The target is a type II restriction endonuclease from Gammaproteobacteria.

Target sequence: MNKTKGCLIANFATVPNSVSNRRKSRAGKSLELHLEHLFIEHGLRHFSTQAITEGNKKPDFLFPSAGAYHDTEFPVENLRMLAVKTTCKDRWRQILNEADKIHQVHLFTLQEGVSLAQYREMRESGVRLVVPSSLHKKYPEAVRAELMTLGAFIAELTELYADIP

Starting minibinder: EEEDTEEDLAVDEEVLAEELGMTQEEFERDPDIRFLAELLNYVERDILRVSEGLSEEEREDYALLRRTARGFARRMKKRAQ

The two are predicted to dock like this:
């Protein structure tokens, strides 16, 4: 028998009941909310969710903010995007071009491994994988060296935005 | 007991860290562990409240979340032994 808690209940209470696409499924939205909470707890506060970019596209996370993304004076090389997919074998290409200014995007996934060939396609398309550290053993050895952990991702961005108020 | 929804949530982090064989500091410092531990709490505690009305796609996504979180828990328990 499962009981609910206030933090988790609050997250579920905001789940929309309207027609939604696959990116907004309840399970996928739960991953985004858990990541958002994690970022804040570990000191990465510089992000926007639900921002709208070119062509009404909606990347899951923009860093350091939607404002910076649309600011022509903000250095493009300091912008980051994180897409969130429970699995990525089928639909990772959907994240391409969600933010025209950002040529190398990050994809958070719980995918338990991808082939070396598939990973090379992702890298050639400008995609870097962020995968929880305990899942790295599920990936081919050649791929593991190029994976980011959540900790490494948070640390990199926290450092990158250290001087932003 | 119907009175203590918040107490149920508050107890889980200390119990979860203990069940995984780690100190509270280890549990709180590692974002990769923290994320999967919180995901485990989510899939084990909230399923009954959202099971009604899930689409087939949502059920597939949820099953993967649950499998991933439970796999994490088993690996952490094995590490503690």

Every structure and binding outcome here is computed, not measured.

The first candidate changes the binder's E to Y at position 38, in helix 3, and L to I at position 65, in helix 4. E38 sits near the like charge of target E41, while L65 touches target A27 and L31. Predicted affinity is higher, and this becomes the baseline. In a shifted pose, Y38 lies against target H34, H37 and L38, and I65 meets target L31 and T86. Relief of charge repulsion may help, though either replacement could be responsible.

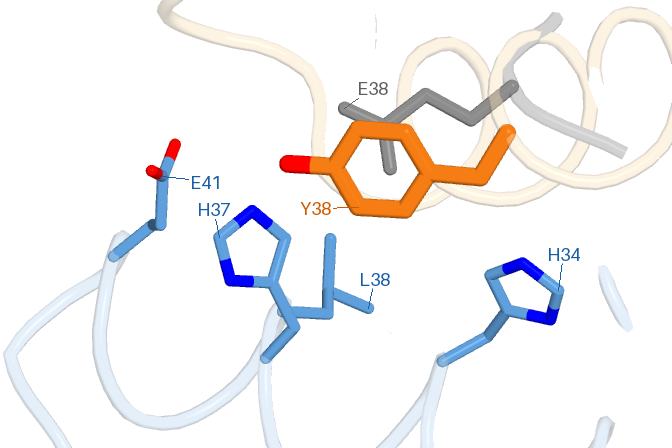
E to Y at position 38 beside H34, H37, L38 and E41, with the old side chain gray, the new one orange and target residues blue. Here and below, any dashes link polar atoms that lie close in one sampled model; the text counts only contacts that most of the models share.

Next come D to Y at position 32 and L to R at position 64. D32, in helix 3, hydrogen-bonds to the target backbone at S133, L150 and G151; L64, in helix 4, touches target T86, L110 and E112. Predicted binding is much weaker, with no reliable pose. Tyrosine probably cannot reproduce the compact carboxylate's hydrogen bonds, but the arginine may also contribute.

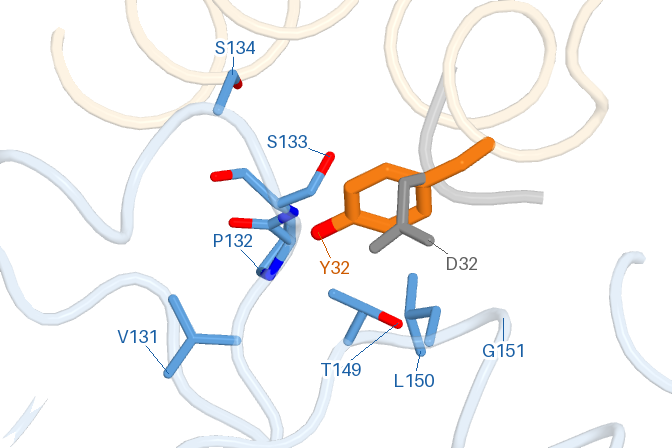
D to Y at position 32, overlaid on the baseline pose near target S133, L150 and G151.

In helix 3, L to F at position 36 enlarges a side chain resting on target P132. This is expected to reduce affinity sharply. F36 reaches target L135 as well, but the binder shifts, separating its L39 from target L31 and its R75 from target S134. The ring may be too bulky here.

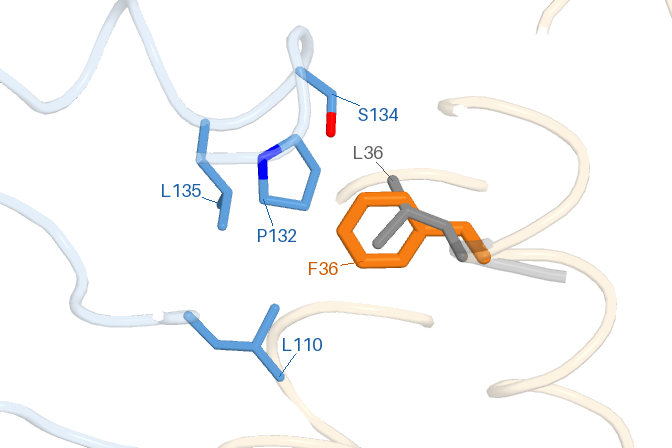
L to F at position 36, with target L110, P132, S134 and L135.

Another candidate combines E to S at position 6 with P to G at position 31. E6 is a loop residue without a lasting target contact, whereas P31, in helix 3, nestles against target L38, H42, G151 and I154. The pair is computed to be highly unfavorable, and no dependable pose emerges. Losing proline's rigidity and nonpolar surface is the likelier cause, though it is not isolated.

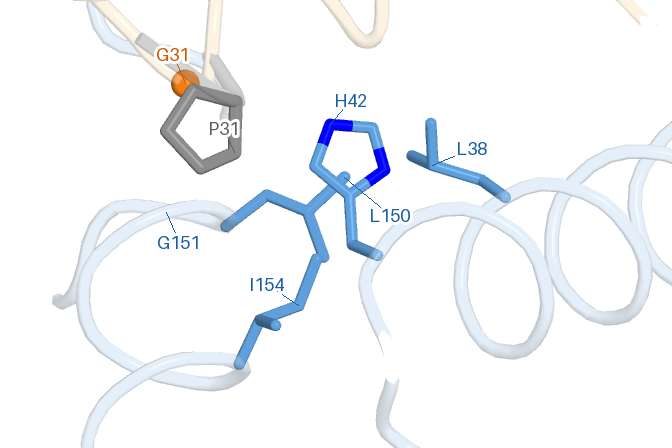
P to G at position 31, with target L38, H42, G151 and I154.

R to T at position 34 comes with G to L at position 53. R34, in helix 3, forms a salt bridge with target E41 and touches target H42; G53 is in a loop and has no consistent partner. Predicted affinity is essentially unchanged, so the baseline stays. T34 meets target L38 and H42, while L53 grazes target F12, S20 and K24. The salt bridge seems dispensable, unless other contacts compensate.

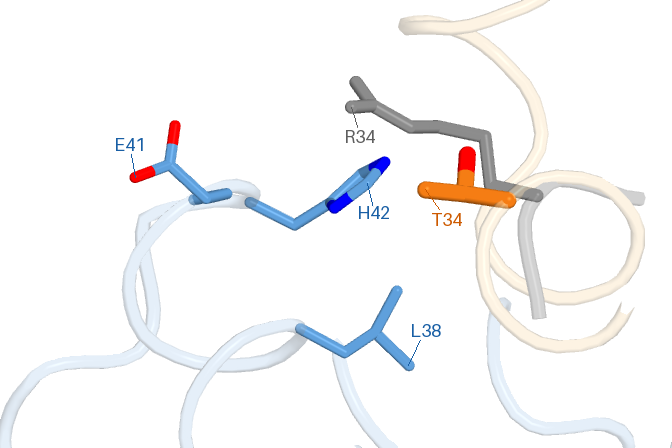
R to T at position 34, with target L38, E41 and H42.

P to H at position 31 alters the contact with target L38, H42, G151 and I154, while G to D at position 53 changes the unengaged loop residue. The candidate is predicted to bind far more weakly and cannot be placed with confidence. Both candidates lacking P31 fare similarly, suggesting a snug site for proline, although each carries another replacement.

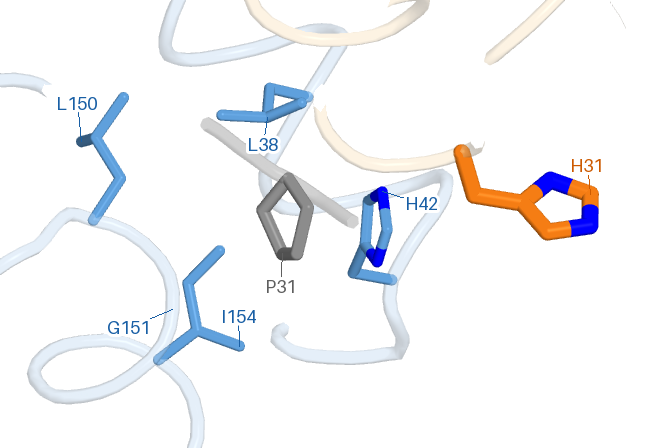
P to H at position 31, overlaid on the baseline pose near target L38, H42 and I154.

Y to H at position 38 puts a smaller ring where tyrosine covers target H34, H37 and L38. Predicted binding is about the same, and tyrosine is kept. The pose adjusts, with H38 touching target L8 and binder L39 reaching target H34. Tyrosine's particular contacts therefore appear replaceable.

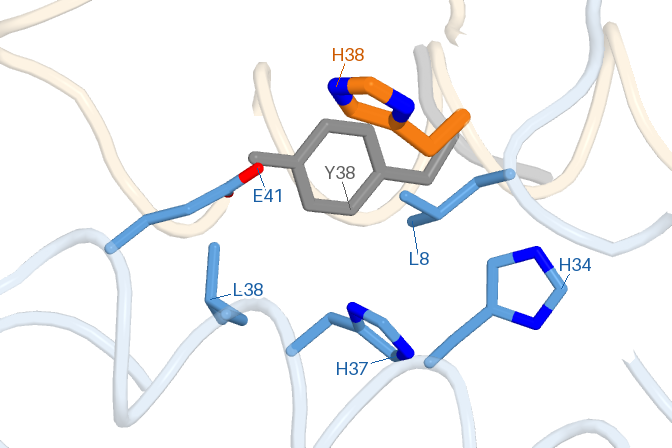
Y to H at position 38, with target L8, H34, H37 and L38.

R to D at position 34 reverses the charge that pairs with target E41. Predicted affinity is far lower, and the model finds no trustworthy pose. Since threonine is tolerated here, at least alongside L53, repulsion from target E41 explains this better than loss of the salt bridge alone.

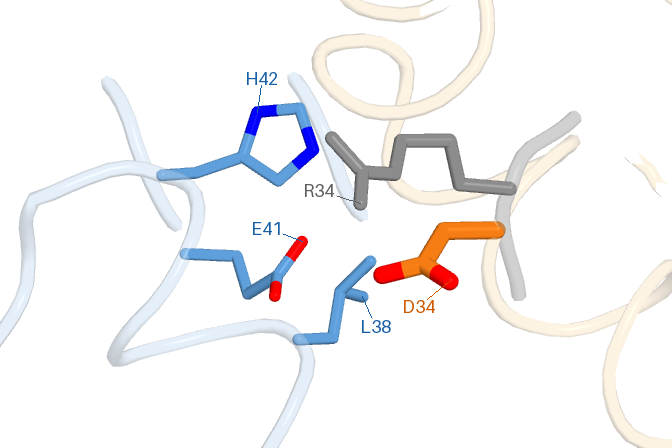
R to D at position 34, overlaid on the baseline pose near target L38, E41 and H42.

The next pair is L to F at position 9 and T to M at position 68. L9, in a loop, touches target L33 and H34; T68, in helix 4, touches target L135. Together they are expected to reduce affinity greatly. F9 moves to target H37, M68 adds target L110, and binder R75 loses its hydrogen bond to target S134. Either larger side chain might be pushing the binder out of register.

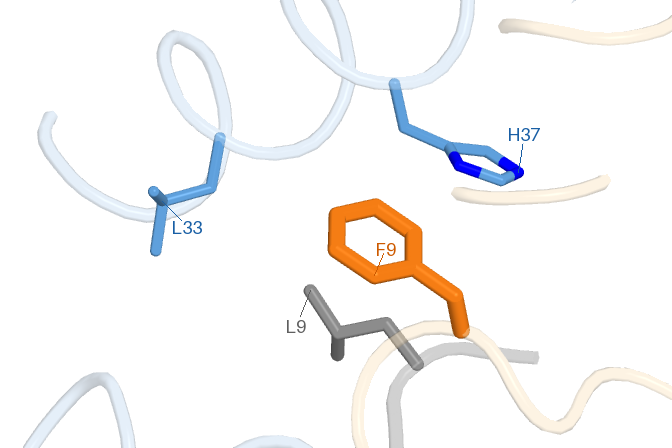
L to F at position 9, with the earlier binder overlaid on the new pose near target L33 and H37.

Y to K at position 38 swaps the ring against target H34, H37 and L38 for a flexible, charged chain. This is computed to be unfavorable. K38 forms a salt bridge with target E41, but the pose moves and binder L64 leaves target L110 and E112. Given that histidine is tolerated, a ring seems more useful here than a complementary charge.

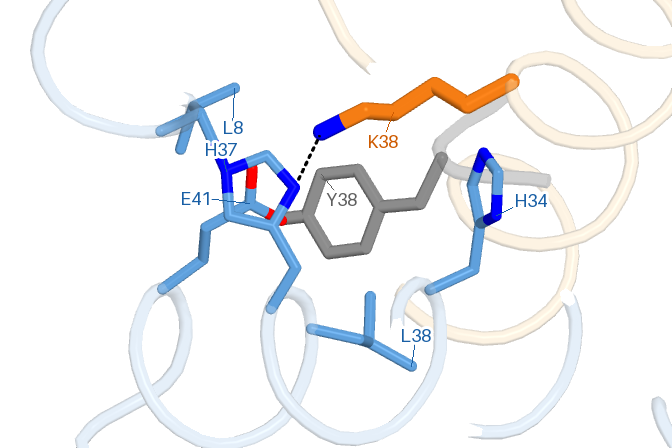
Y to K at position 38, with target H34, H37, L38 and E41.

D to Q at position 30 changes a loop residue just before helix 3 that only brushes target H42. Predicted binding is much weaker, leaving the pose uncertain. Target contacts do not explain this; aspartate may cap the start of the helix, helping to position the binder's P31 and D32.

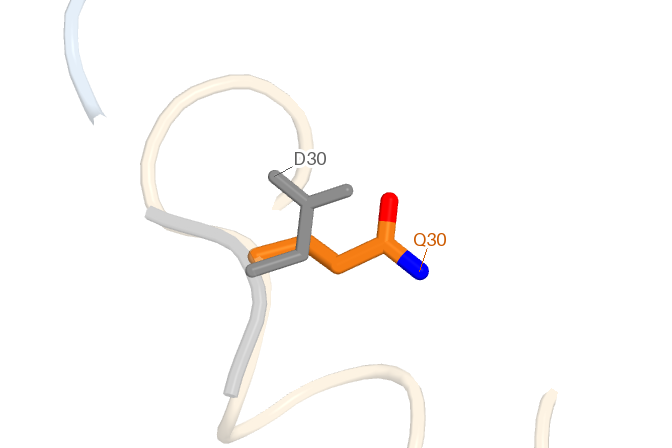
D to Q at position 30, with no target residue near enough to draw.

In helix 4, E to D at position 58 shortens a side chain with no persistent target contact. The candidate is predicted to bind more weakly. D58 does hydrogen-bond to the target backbone at R26 and A27, in a shifted pose, but aspartate's poorer helix propensity may outweigh that.

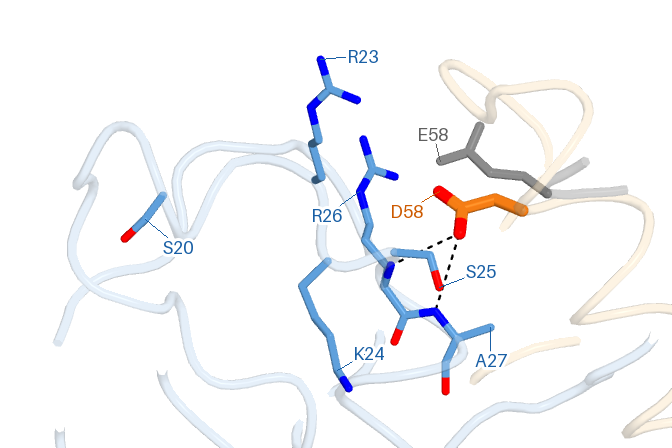
E to D at position 58, with target S25, R26 and A27.

L to V at position 36 trims the side chain on target P132. Predicted affinity is lower. V36 still touches that proline, but the binder moves and its R75 no longer hydrogen-bonds to target S134. With phenylalanine also disfavored, leucine's size and shape seem to matter.

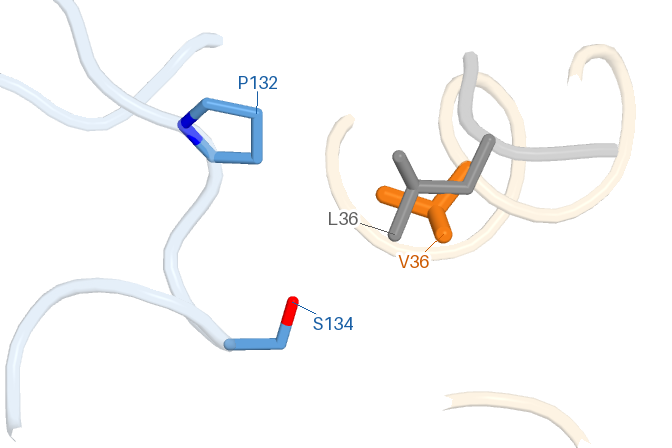
L to V at position 36, with target P132 and S134.

S to E at position 51 adds charge to the loop before helix 4, where serine just skims target R23. The replacement is expected to enhance affinity and joins the baseline. E51 has no stable target contact itself. Instead the pose shifts, so that binder E60 forms salt bridges with target K89 and R91, and binder D61 hydrogen-bonds to the backbone of target T87. The benefit is probably indirect, through the seating of helix 4.

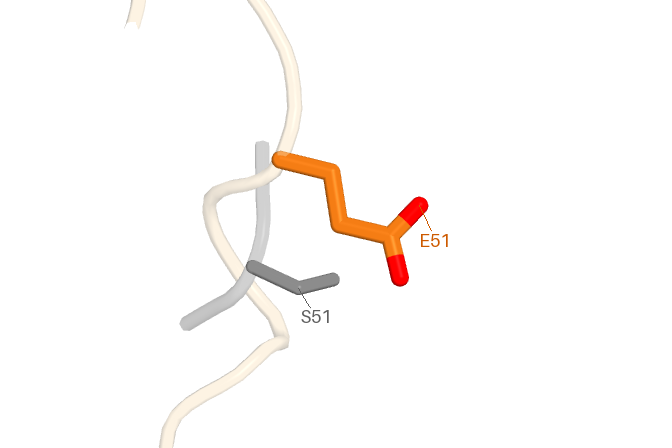
S to E at position 51, with no target residue close enough to show.

L to Q at position 36 makes the side chain on target P132 polar. Predicted binding is weaker than for the new baseline. Q36 keeps that contact and hydrogen-bonds to target S134, but binder E60 loses its salt bridge with target R91. The proline apparently suits a medium-sized, nonpolar partner.

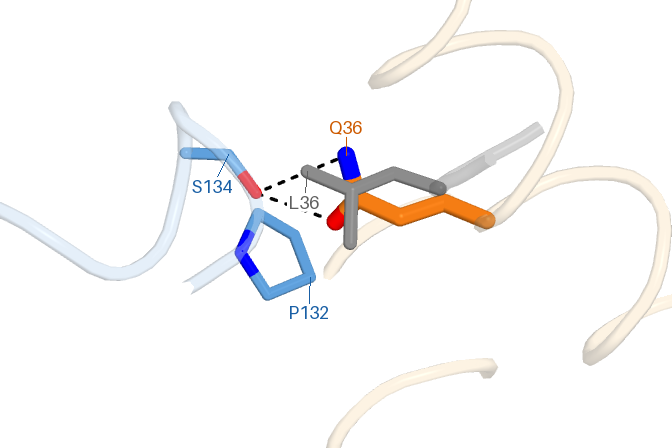
L to Q at position 36, with target P132 and S134.

E to Q at position 44 accompanies L to S at position 64. E44, in helix 3, has no regular target partner, while L64 lies against target T86, T87, L110 and E112. The combination is computed to be unfavorable. Q44 remains unengaged, S64 makes only glancing contact, and the binder's E60 and D61 lose their links to target R91 and the T87 backbone, respectively. Reduced packing at position 64 is a plausible cause, though not separable from Q44.

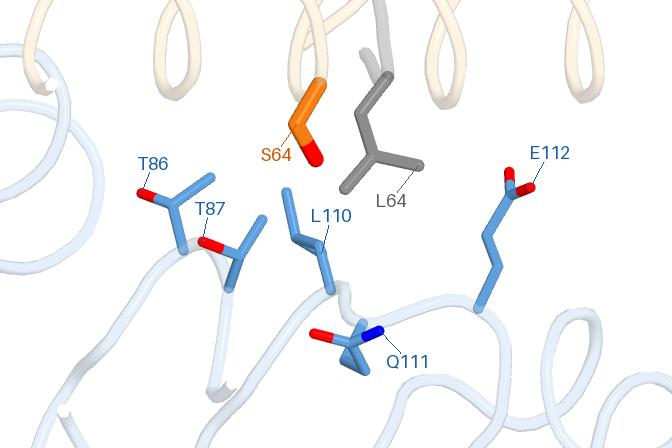
L to S at position 64, with target T86, T87, L110 and E112.

D to E at position 46 lengthens a loop residue that makes no sustained target contact. Predicted affinity is lower. E46 finds no partner either, yet the pose shifts, breaking the salt bridges of binder E60 and the hydrogen bond from binder D61 to the target T87 backbone. This loop again seems to influence how helix 4 sits.

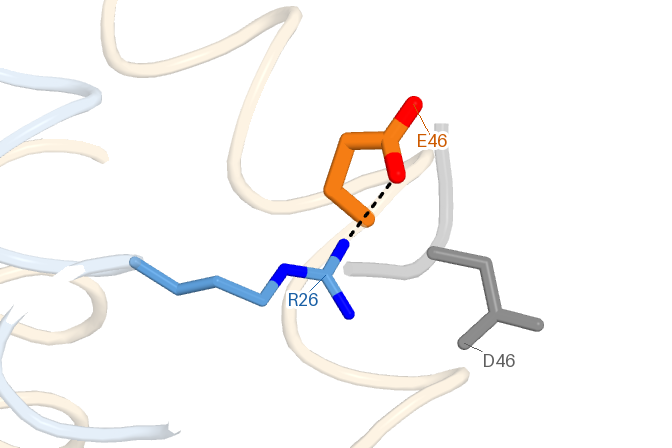
D to E at position 46, with the earlier binder overlaid on the new pose near target R26.

The best design carries Y38, I65 and E51. It has a confidently modelled interface and is predicted to bind much more tightly than the start.

Final sequence: EEEDTEEDLAVDEEVLAEELGMTQEEFERDPDIRFLAYLLNYVERDILRVEEGLSEEEREDYALIRRTARGFARRMKKRAQ

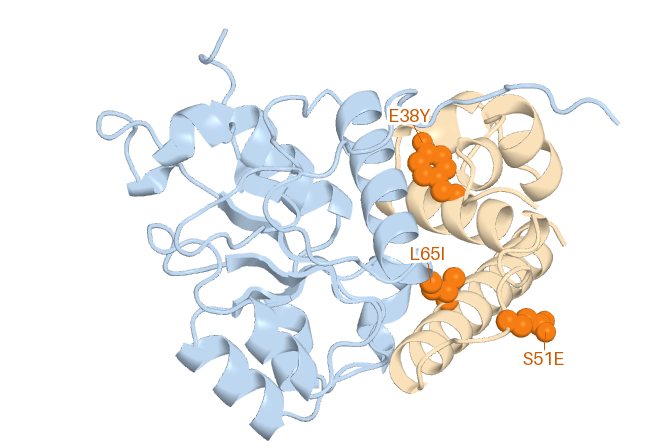
The final complex, with the target pale blue, the binder pale orange and side chains that differ from the start as orange spheres.

For this target, the predictions favor a closely fitted helix 3: rigid P31 against target L38 and I154, compact D32 bonding to the target backbone, and leucine at 36 on target P132. Binder F35, never varied, sits among target L35, F108 and L150. Near target E41, position 38 does best with tyrosine or histidine, and position 34 with arginine or perhaps threonine.

On helix 4, they favor acidic E60 and D61 facing target K89 and R91, with nonpolar L64 and I65 near target T86, although support for those last two comes only from paired replacements. Away from direct contact, they favor D30, D46 and E51. They argue against aspartate at 34 or 58, lysine at 38, and a larger, smaller or polar residue at 36. A new hydrogen bond or salt bridge need not raise predicted affinity when the rest of the interface shifts around it.